Nanobody swaps against a DUF4325 domain

A proline set within a helix is the most distinctive residue of this site on the target, a DUF4325 domain-containing protein from Gammaproteobacteria. The binder is a 113-residue nanobody. All structures and binding effects here are inferred by computation, and none is measured.

Target: MSIIINVGEEFYPRPAGRFYTDGSHSGQRFREEILVPAISQLGTNDKLIVDFSTVTMAGSSFLEESFGGLIRKRKITKEHLLNILEIITKRKIIKERVYEYINDAKPD

Starting nanobody: DVQLVESGGGLVQPGGSLRLSCAASESISGINVLAWYRQGPGEQRELVAVIFKGGSPFYADSVKGRFTISRDNAKNMVYLLMSNLRPEDTAVYYCNRPGSGPWGQGTQVTVSS

Here is the predicted structure of the unmutated complex.
Amino acid sequence: MSIIINVGEEFYPRPAGRFYTDGSHSGQRFREEILVPAISQLGTNDKLIVDFSTVTMAGSSFLEESFGGLIRKRKITKEHLLNILEIITKRKIIKERVYEYINDAKPD
Amino acid sequence: DVQLVESGGGLVQPGGSLRLSCAASESISGINVLAWYRQGPGEQRELVAVIFKGGSPFYADSVKGRFTISRDNAKNMVYLLMSNLRPEDTAVYYCNRPGSGPWGQGTQVTVSS
Repeated sequence: MSIIINVGEEFYPRPAGRFYTDGSHSGQRFREEILVPAISQLGTNDKLIVDFSTVTMAGSSFLEESFGGLIRKRKITKEHLLNILEIITKRKIIKERVYEYINDAKPD
Repeated sequence: DVQLVESGGGLVQPGGSLRLSCAASESISGINVLAWYRQGPGEQRELVAVIFKGGSPFYADSVKGRFTISRDNAKNMVYLLMSNLRPEDTAVYYCNRPGSGPWGQGTQVTVSS
């Protein structure tokens, strides 16, 4: 079953920071506590829909650690992630950065 | 804000079982993600299990196969059934929503012979 995550309502409207030590709404926390569990629930042909429409700003470190970190730290392949991920946003730059960070990330 | 109150902790022997409960102050049927966490002595709080509104659960590797998370939306409860307990499972256990700031008091689980 496809999963929809409304970032602003279900996590925080202004996510920022990279690691747990940077604050309560960091990319590491979003990745580990929401994205990884959500990806694990997807079946064949399911989508992970991450909806930023209620987010007023999202920090670059938050976005890179959340999405690039799936590849770097959680060993999700770039091909798999790109096949399942859909980004909803009112701000084109968020979507562009997410895909840039995914494309640039390399496994640690 | 929904308040989540943990209970059911106690002292058990290795190999034993225990069921933790998490009571919500209001309906959880609309809450997409609920989770259990734990914090051992001198340790940082860590994720134990996640449960989505209508989906399968997710488990940390250290507890996979031994713990079962469940939710009862009608009773506004989240549960953690812990089986085959080990001394390293000793911790204060917390129930919360990922990304939420406030933490409850937690419930102490001690696994000791």

Numbering runs sequentially along each chain, with no antibody scheme. That proline is target P37, and the binder's V50, F52 and F58 in CDR2 start out around it. Every swap is in the binder, and each variant is compared with the incumbent, the best design so far.

1. P98I. Predicted engagement of the target wanes sharply. The binder's P98, in CDR3, rests against target I34, whereas the isoleucine variant has no reliable placement. Isoleucine is also hydrophobic, so the missing ingredient may be proline's compact ring or its restraint on the backbone. The starting design stays.

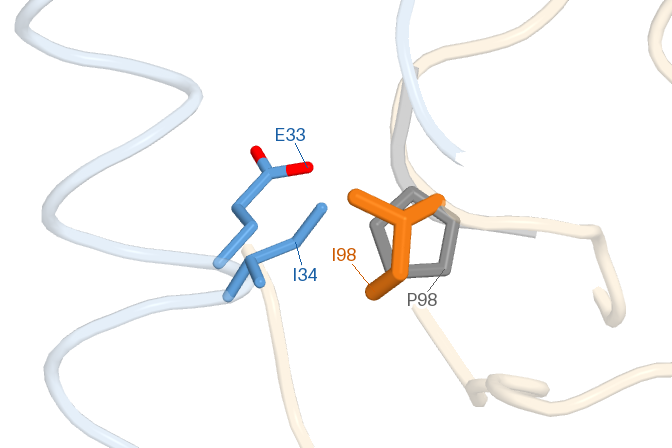
P98I near target E33 and I34, with the old side chain gray, the new one orange and target residues blue. Here and below, any dashes link polar atoms that lie close in one sampled model; the text goes by what most predictions agree on, which may be fewer bonds.

2. Following N32Q+F52R+F58M, predicted binding is greatly reduced, and the incumbent stands. In CDR1, binder N32 hydrogen-bonds to target E10. Binder F52 covers target I3, P37, A38 and Q41, while F58 covers target V36, P37 and S40. The variant finds no dependable pose. Trading both rings for flexible chains, one charged, plausibly suits this largely nonpolar patch badly, but no swap is isolated.

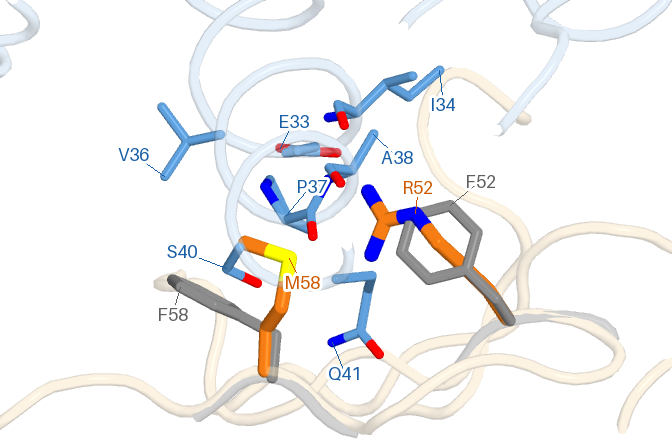
F52R and F58M, overlaid on the earlier pose, near target V36, P37, A38, S40 and Q41.

3. With P98L, the modelled association seems to deteriorate badly. Proline's contact with target I34 gives way to an uncertain pose. Moving the side-chain branch farther out than in isoleucine does not help, which again suggests a need for the ring. Proline stays.

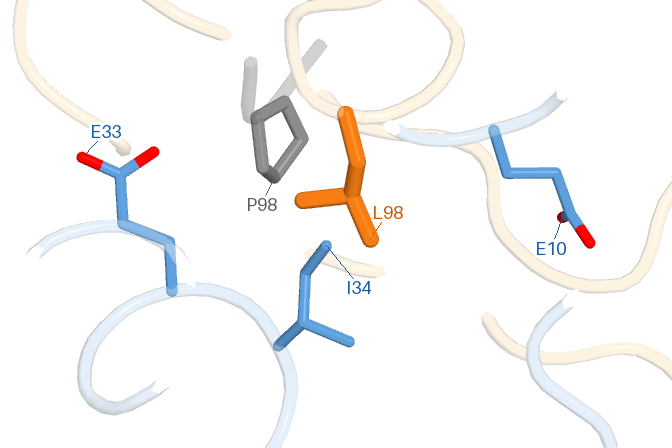
P98L beside target E10, E33 and I34.

4. Under F58Y, interaction with the target is predicted to be favoured. This CDR2 position lies against target V36, P37 and S40 both before and after. Tyrosine keeps the flat ring and adds a hydroxyl, which may suit the polar edge of the patch, though the unchanged contacts do not explain the gain. Y58 joins the incumbent.

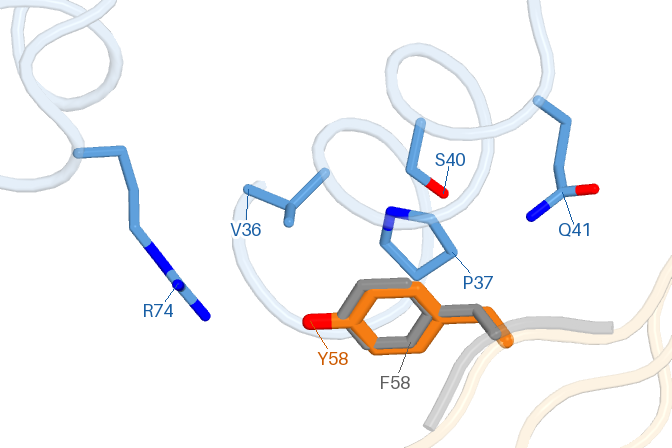
F58Y with target V36, P37, S40, Q41 and R74.

5. S56D. Computed engagement falls steeply. The incumbent's S56, in CDR2, sits against target Q41, but the aspartate variant cannot be placed with confidence. A larger, charged group may be hard to accommodate so close to the helix. The swap is dropped.

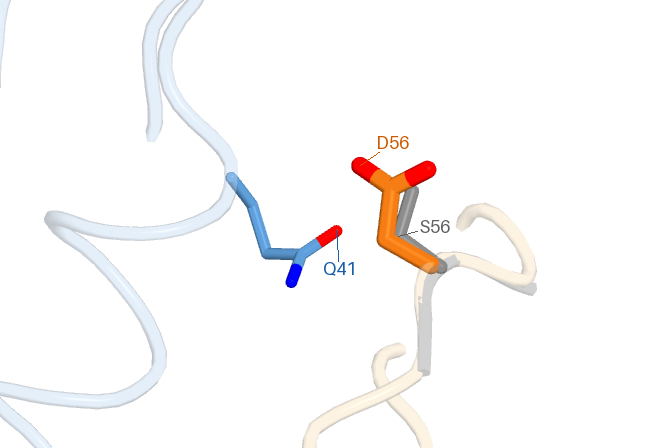
S56D, overlaid on the earlier pose, next to target Q41.

6. Following V33I, predicted binding is greatly enhanced. The binder's V33, in CDR1, has no steady target contact, while isoleucine reaches target I34. One extra carbon apparently closes a gap between hydrophobic surfaces. I33 is carried forward alongside Y58.

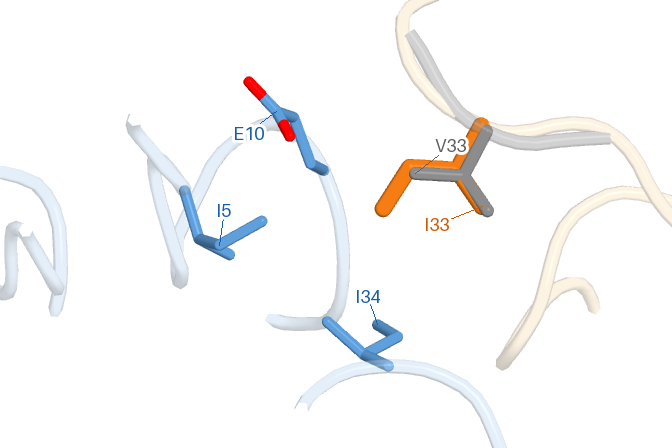
V33I near target I5, E10 and I34.

7. With P98L, now on the updated incumbent, the modelled association again seems to deteriorate severely. Binder P98 here touches both E33 and I34 of the target, and leucine again leaves the pose unresolved. The gains elsewhere evidently do not make proline dispensable, so it stays.

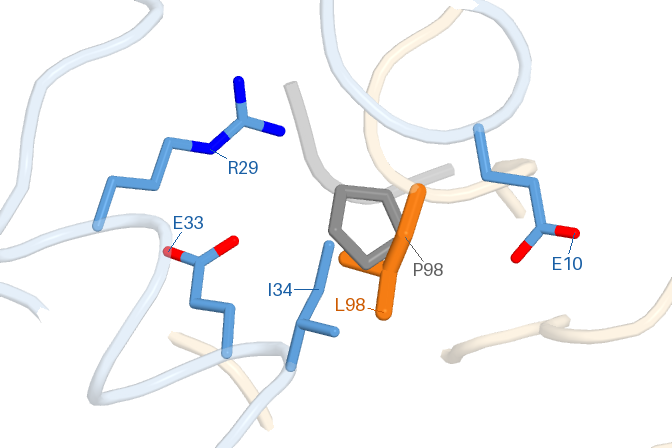
P98L among target E10, R29, E33 and I34.

8. Under Y58L, the interaction is predicted to be strongly disfavoured. Tyrosine spans target V36, P37 and S40, while the leucine variant has no trustworthy binding mode. Hydrophobicity alone seems insufficient, perhaps because a broad aromatic face fits against a proline ring better than a branched chain does. Y58 is retained.

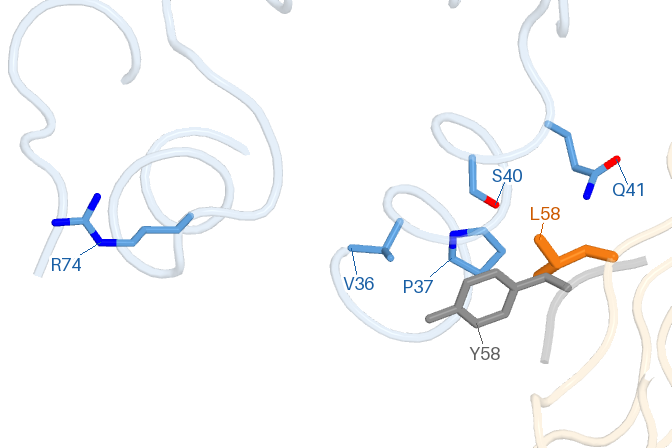
Y58L with target V36, P37, S40, Q41 and R74.

9. I33L. Predicted engagement persists essentially unchanged. Either isomer at binder position 33 meets target I34, so reach, which valine lacks, appears to matter more than the exact branching. The incumbent keeps isoleucine.

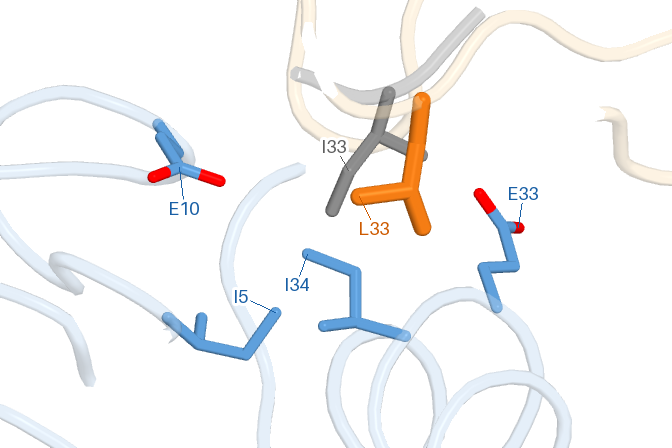
I33L near target I5, E10, E33 and I34.

10. Following I33V+S56T+Y58H, computed binding is heavily reduced. The original binder residues touch target I34, Q41 and the V36/P37/S40 patch respectively, and the variant has no credible pose. Valine undoes an earlier gain, threonine adds a branch, and histidine offers a smaller, more polar ring. Their shares of the loss cannot be separated, and none is kept.

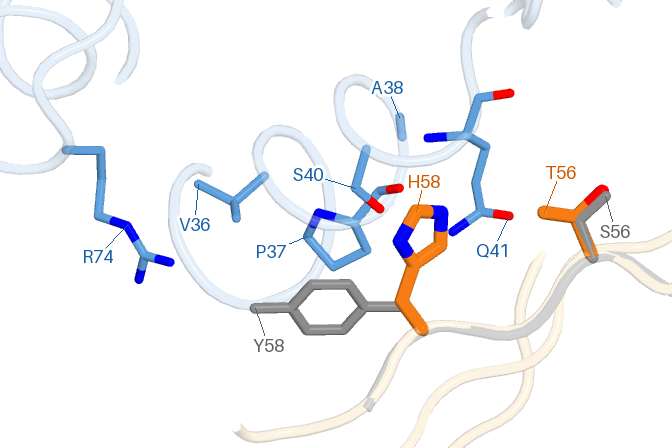
S56T and Y58H, overlaid on the earlier pose, near target V36, P37, S40 and Q41.

11. With P98N, the predicted association seems to worsen greatly. Proline's packing against target E33 and I34 is replaced by a backbone hydrogen bond to target R29, and neighbouring binder G99 loses its backbone bond to target H25. This suggests that proline both supplies a nonpolar contact and positions the loop. It remains in the incumbent.

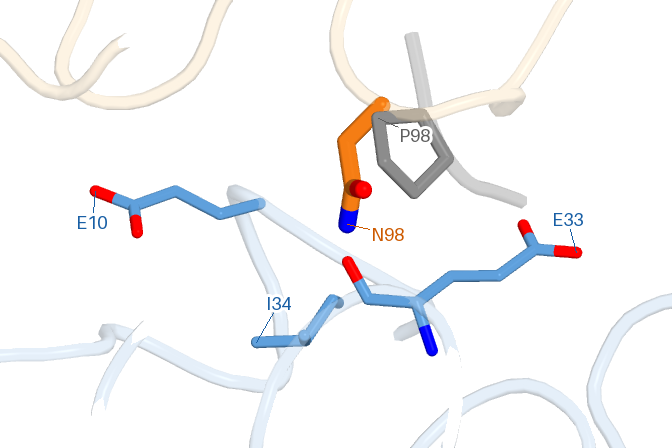
P98N beside target E10, E33 and I34.

12. Under K53R+G54Q+S56G, all in CDR2, the interaction is predicted to be favoured. Binder position 53 has no steady contact as either residue, but Q54 reaches target M1, which glycine does not. G56 makes a backbone hydrogen bond to target Q41 in place of serine's packing. Meanwhile binder P57 loses its backbone bond to that glutamine, and F52 picks up target I3. The loop may be settling differently, though no single swap can take the credit. All three enter the incumbent.

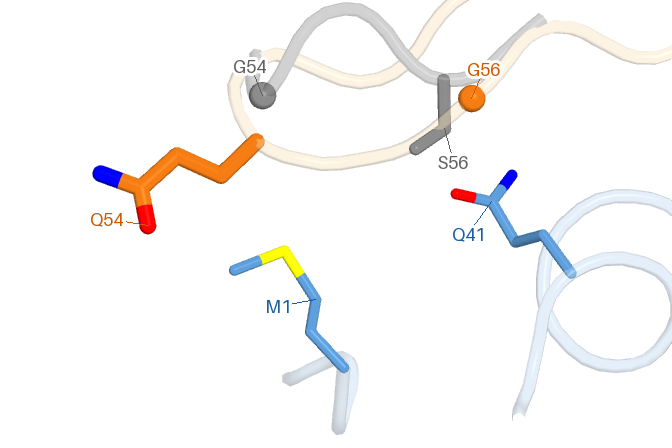
G54Q and S56G with target M1 and Q41.

13. Q54F. Modelled engagement wanes. Both side chains touch target M1, so the contacts do not explain the drop. Beside the target's N-terminus, which is probably exposed, a flexible polar chain may be more comfortable than a bulky ring. Q54 stays.

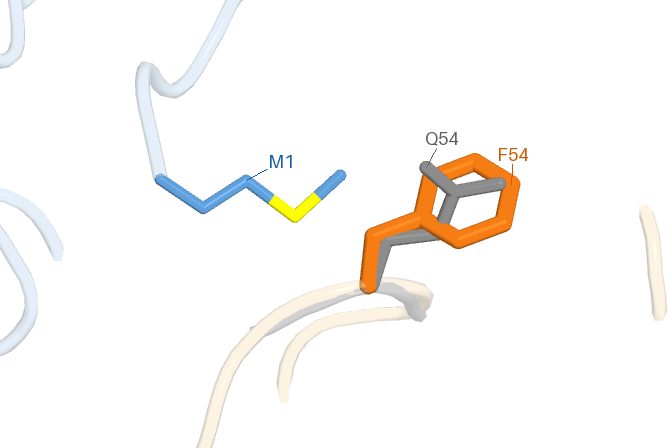
Q54F next to target M1.

14. Following I33V+G56S+Y58F, predicted binding is reduced. Binder V33 gives up target I34 and only grazes target E10 and E33. Binder S56 keeps the backbone bond to target Q41, and F58 keeps the contacts with target V36, P37 and S40. The loss fits the earlier gains from isoleucine and tyrosine, but says little about serine on its own. The incumbent is unchanged.

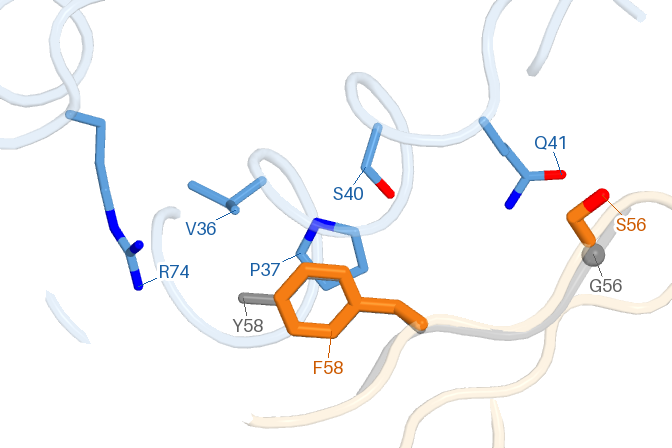
G56S and Y58F near target V36, P37, S40 and Q41.

15. With F52L+G56R+P98F, the computed association seems to deteriorate drastically, and no reliable pose emerges. The swaps remove the ring covering target I3, P37, A38 and Q41, add a long charged chain where the binder backbone meets Q41, and replace the proline against target E33 and I34. Losing proline could be enough, given the earlier variants, so the other swaps cannot be judged. All are discarded.

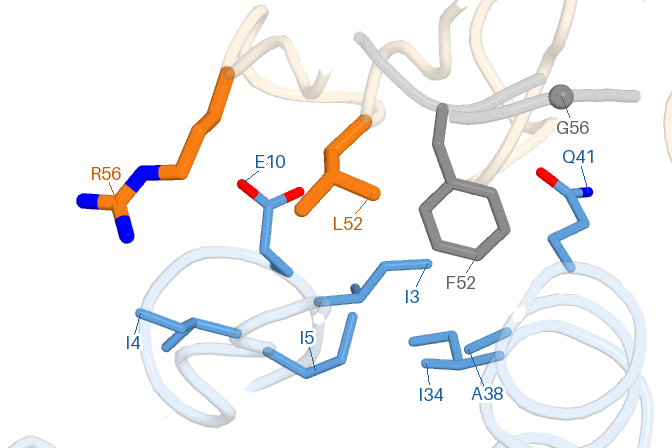
F52L and G56R near target I3, I34, A38 and Q41.

16. Under G99K, the interaction is predicted to be disfavoured. Binder G99, in CDR3, makes a backbone hydrogen bond to target H25. Lysine instead bonds to the backbone of target E9 and lies along E10 and F11, while binder P98 loses target E33. A positive charge looks attractive near these glutamates, but the new contacts apparently fail to repay the disturbance to the loop. Glycine stays.

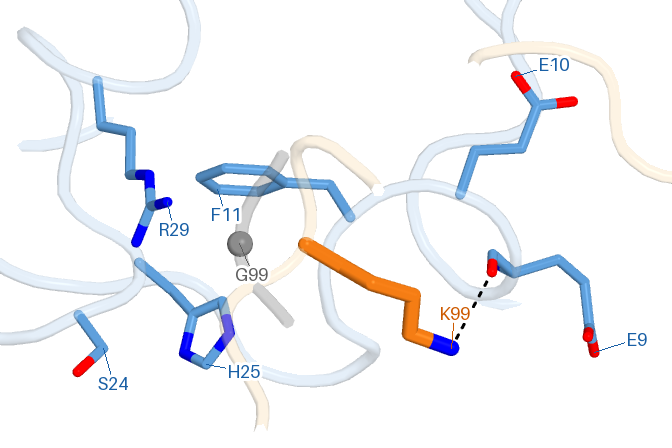
G99K among target E9, E10, F11 and H25.

The best design comes from variant 12 and carries V33I+K53R+G54Q+S56G+F58Y. It is predicted to bind far better than the start, with a confidently modelled interface.

Final nanobody: DVQLVESGGGLVQPGGSLRLSCAASESISGINILAWYRQGPGEQRELVAVIFRQGGPYYADSVKGRFTISRDNAKNMVYLLMSNLRPEDTAVYYCNRPGSGPWGQGTQVTVSS

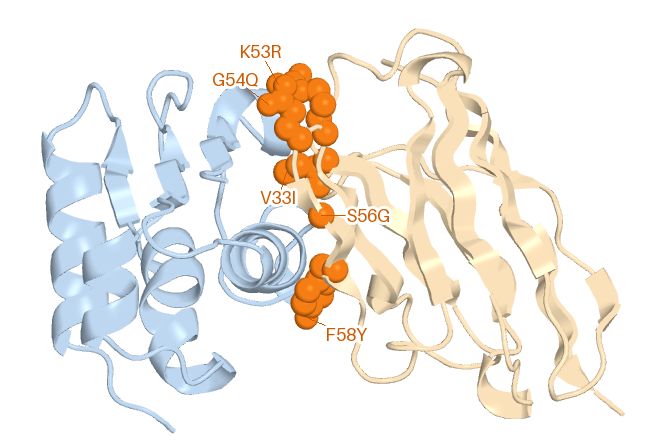
The whole final complex, with the target pale blue, the binder pale orange and side chains that differ from the start as orange spheres.

The predictions favour covering the target's helix from E33 to Q41 with well-fitted nonpolar side chains. Around target P37, that means an aromatic at binder 58, preferably tyrosine, alongside V50 and F52, although F52 is never changed alone. Target I34 is best met by isoleucine or leucine at binder 33 and proline at 98, followed by G99 for the backbone bond to target H25.

Polar contacts complete the modelled interface. Binder N32 bonds to target E10 and the backbone of target I4, and framework Y37 bonds to target E33, with binder L47 alongside. None of these is tested individually. In CDR2, the favoured combination has R53, a flexible Q54 by target M1, and a small residue at 56, here glycine, whose backbone meets target Q41.

On the binder, the predictions argue against replacing P98, shortening 33 to valine, or using leucine at 58, aspartate at 56, phenylalanine at 54 or lysine at 99.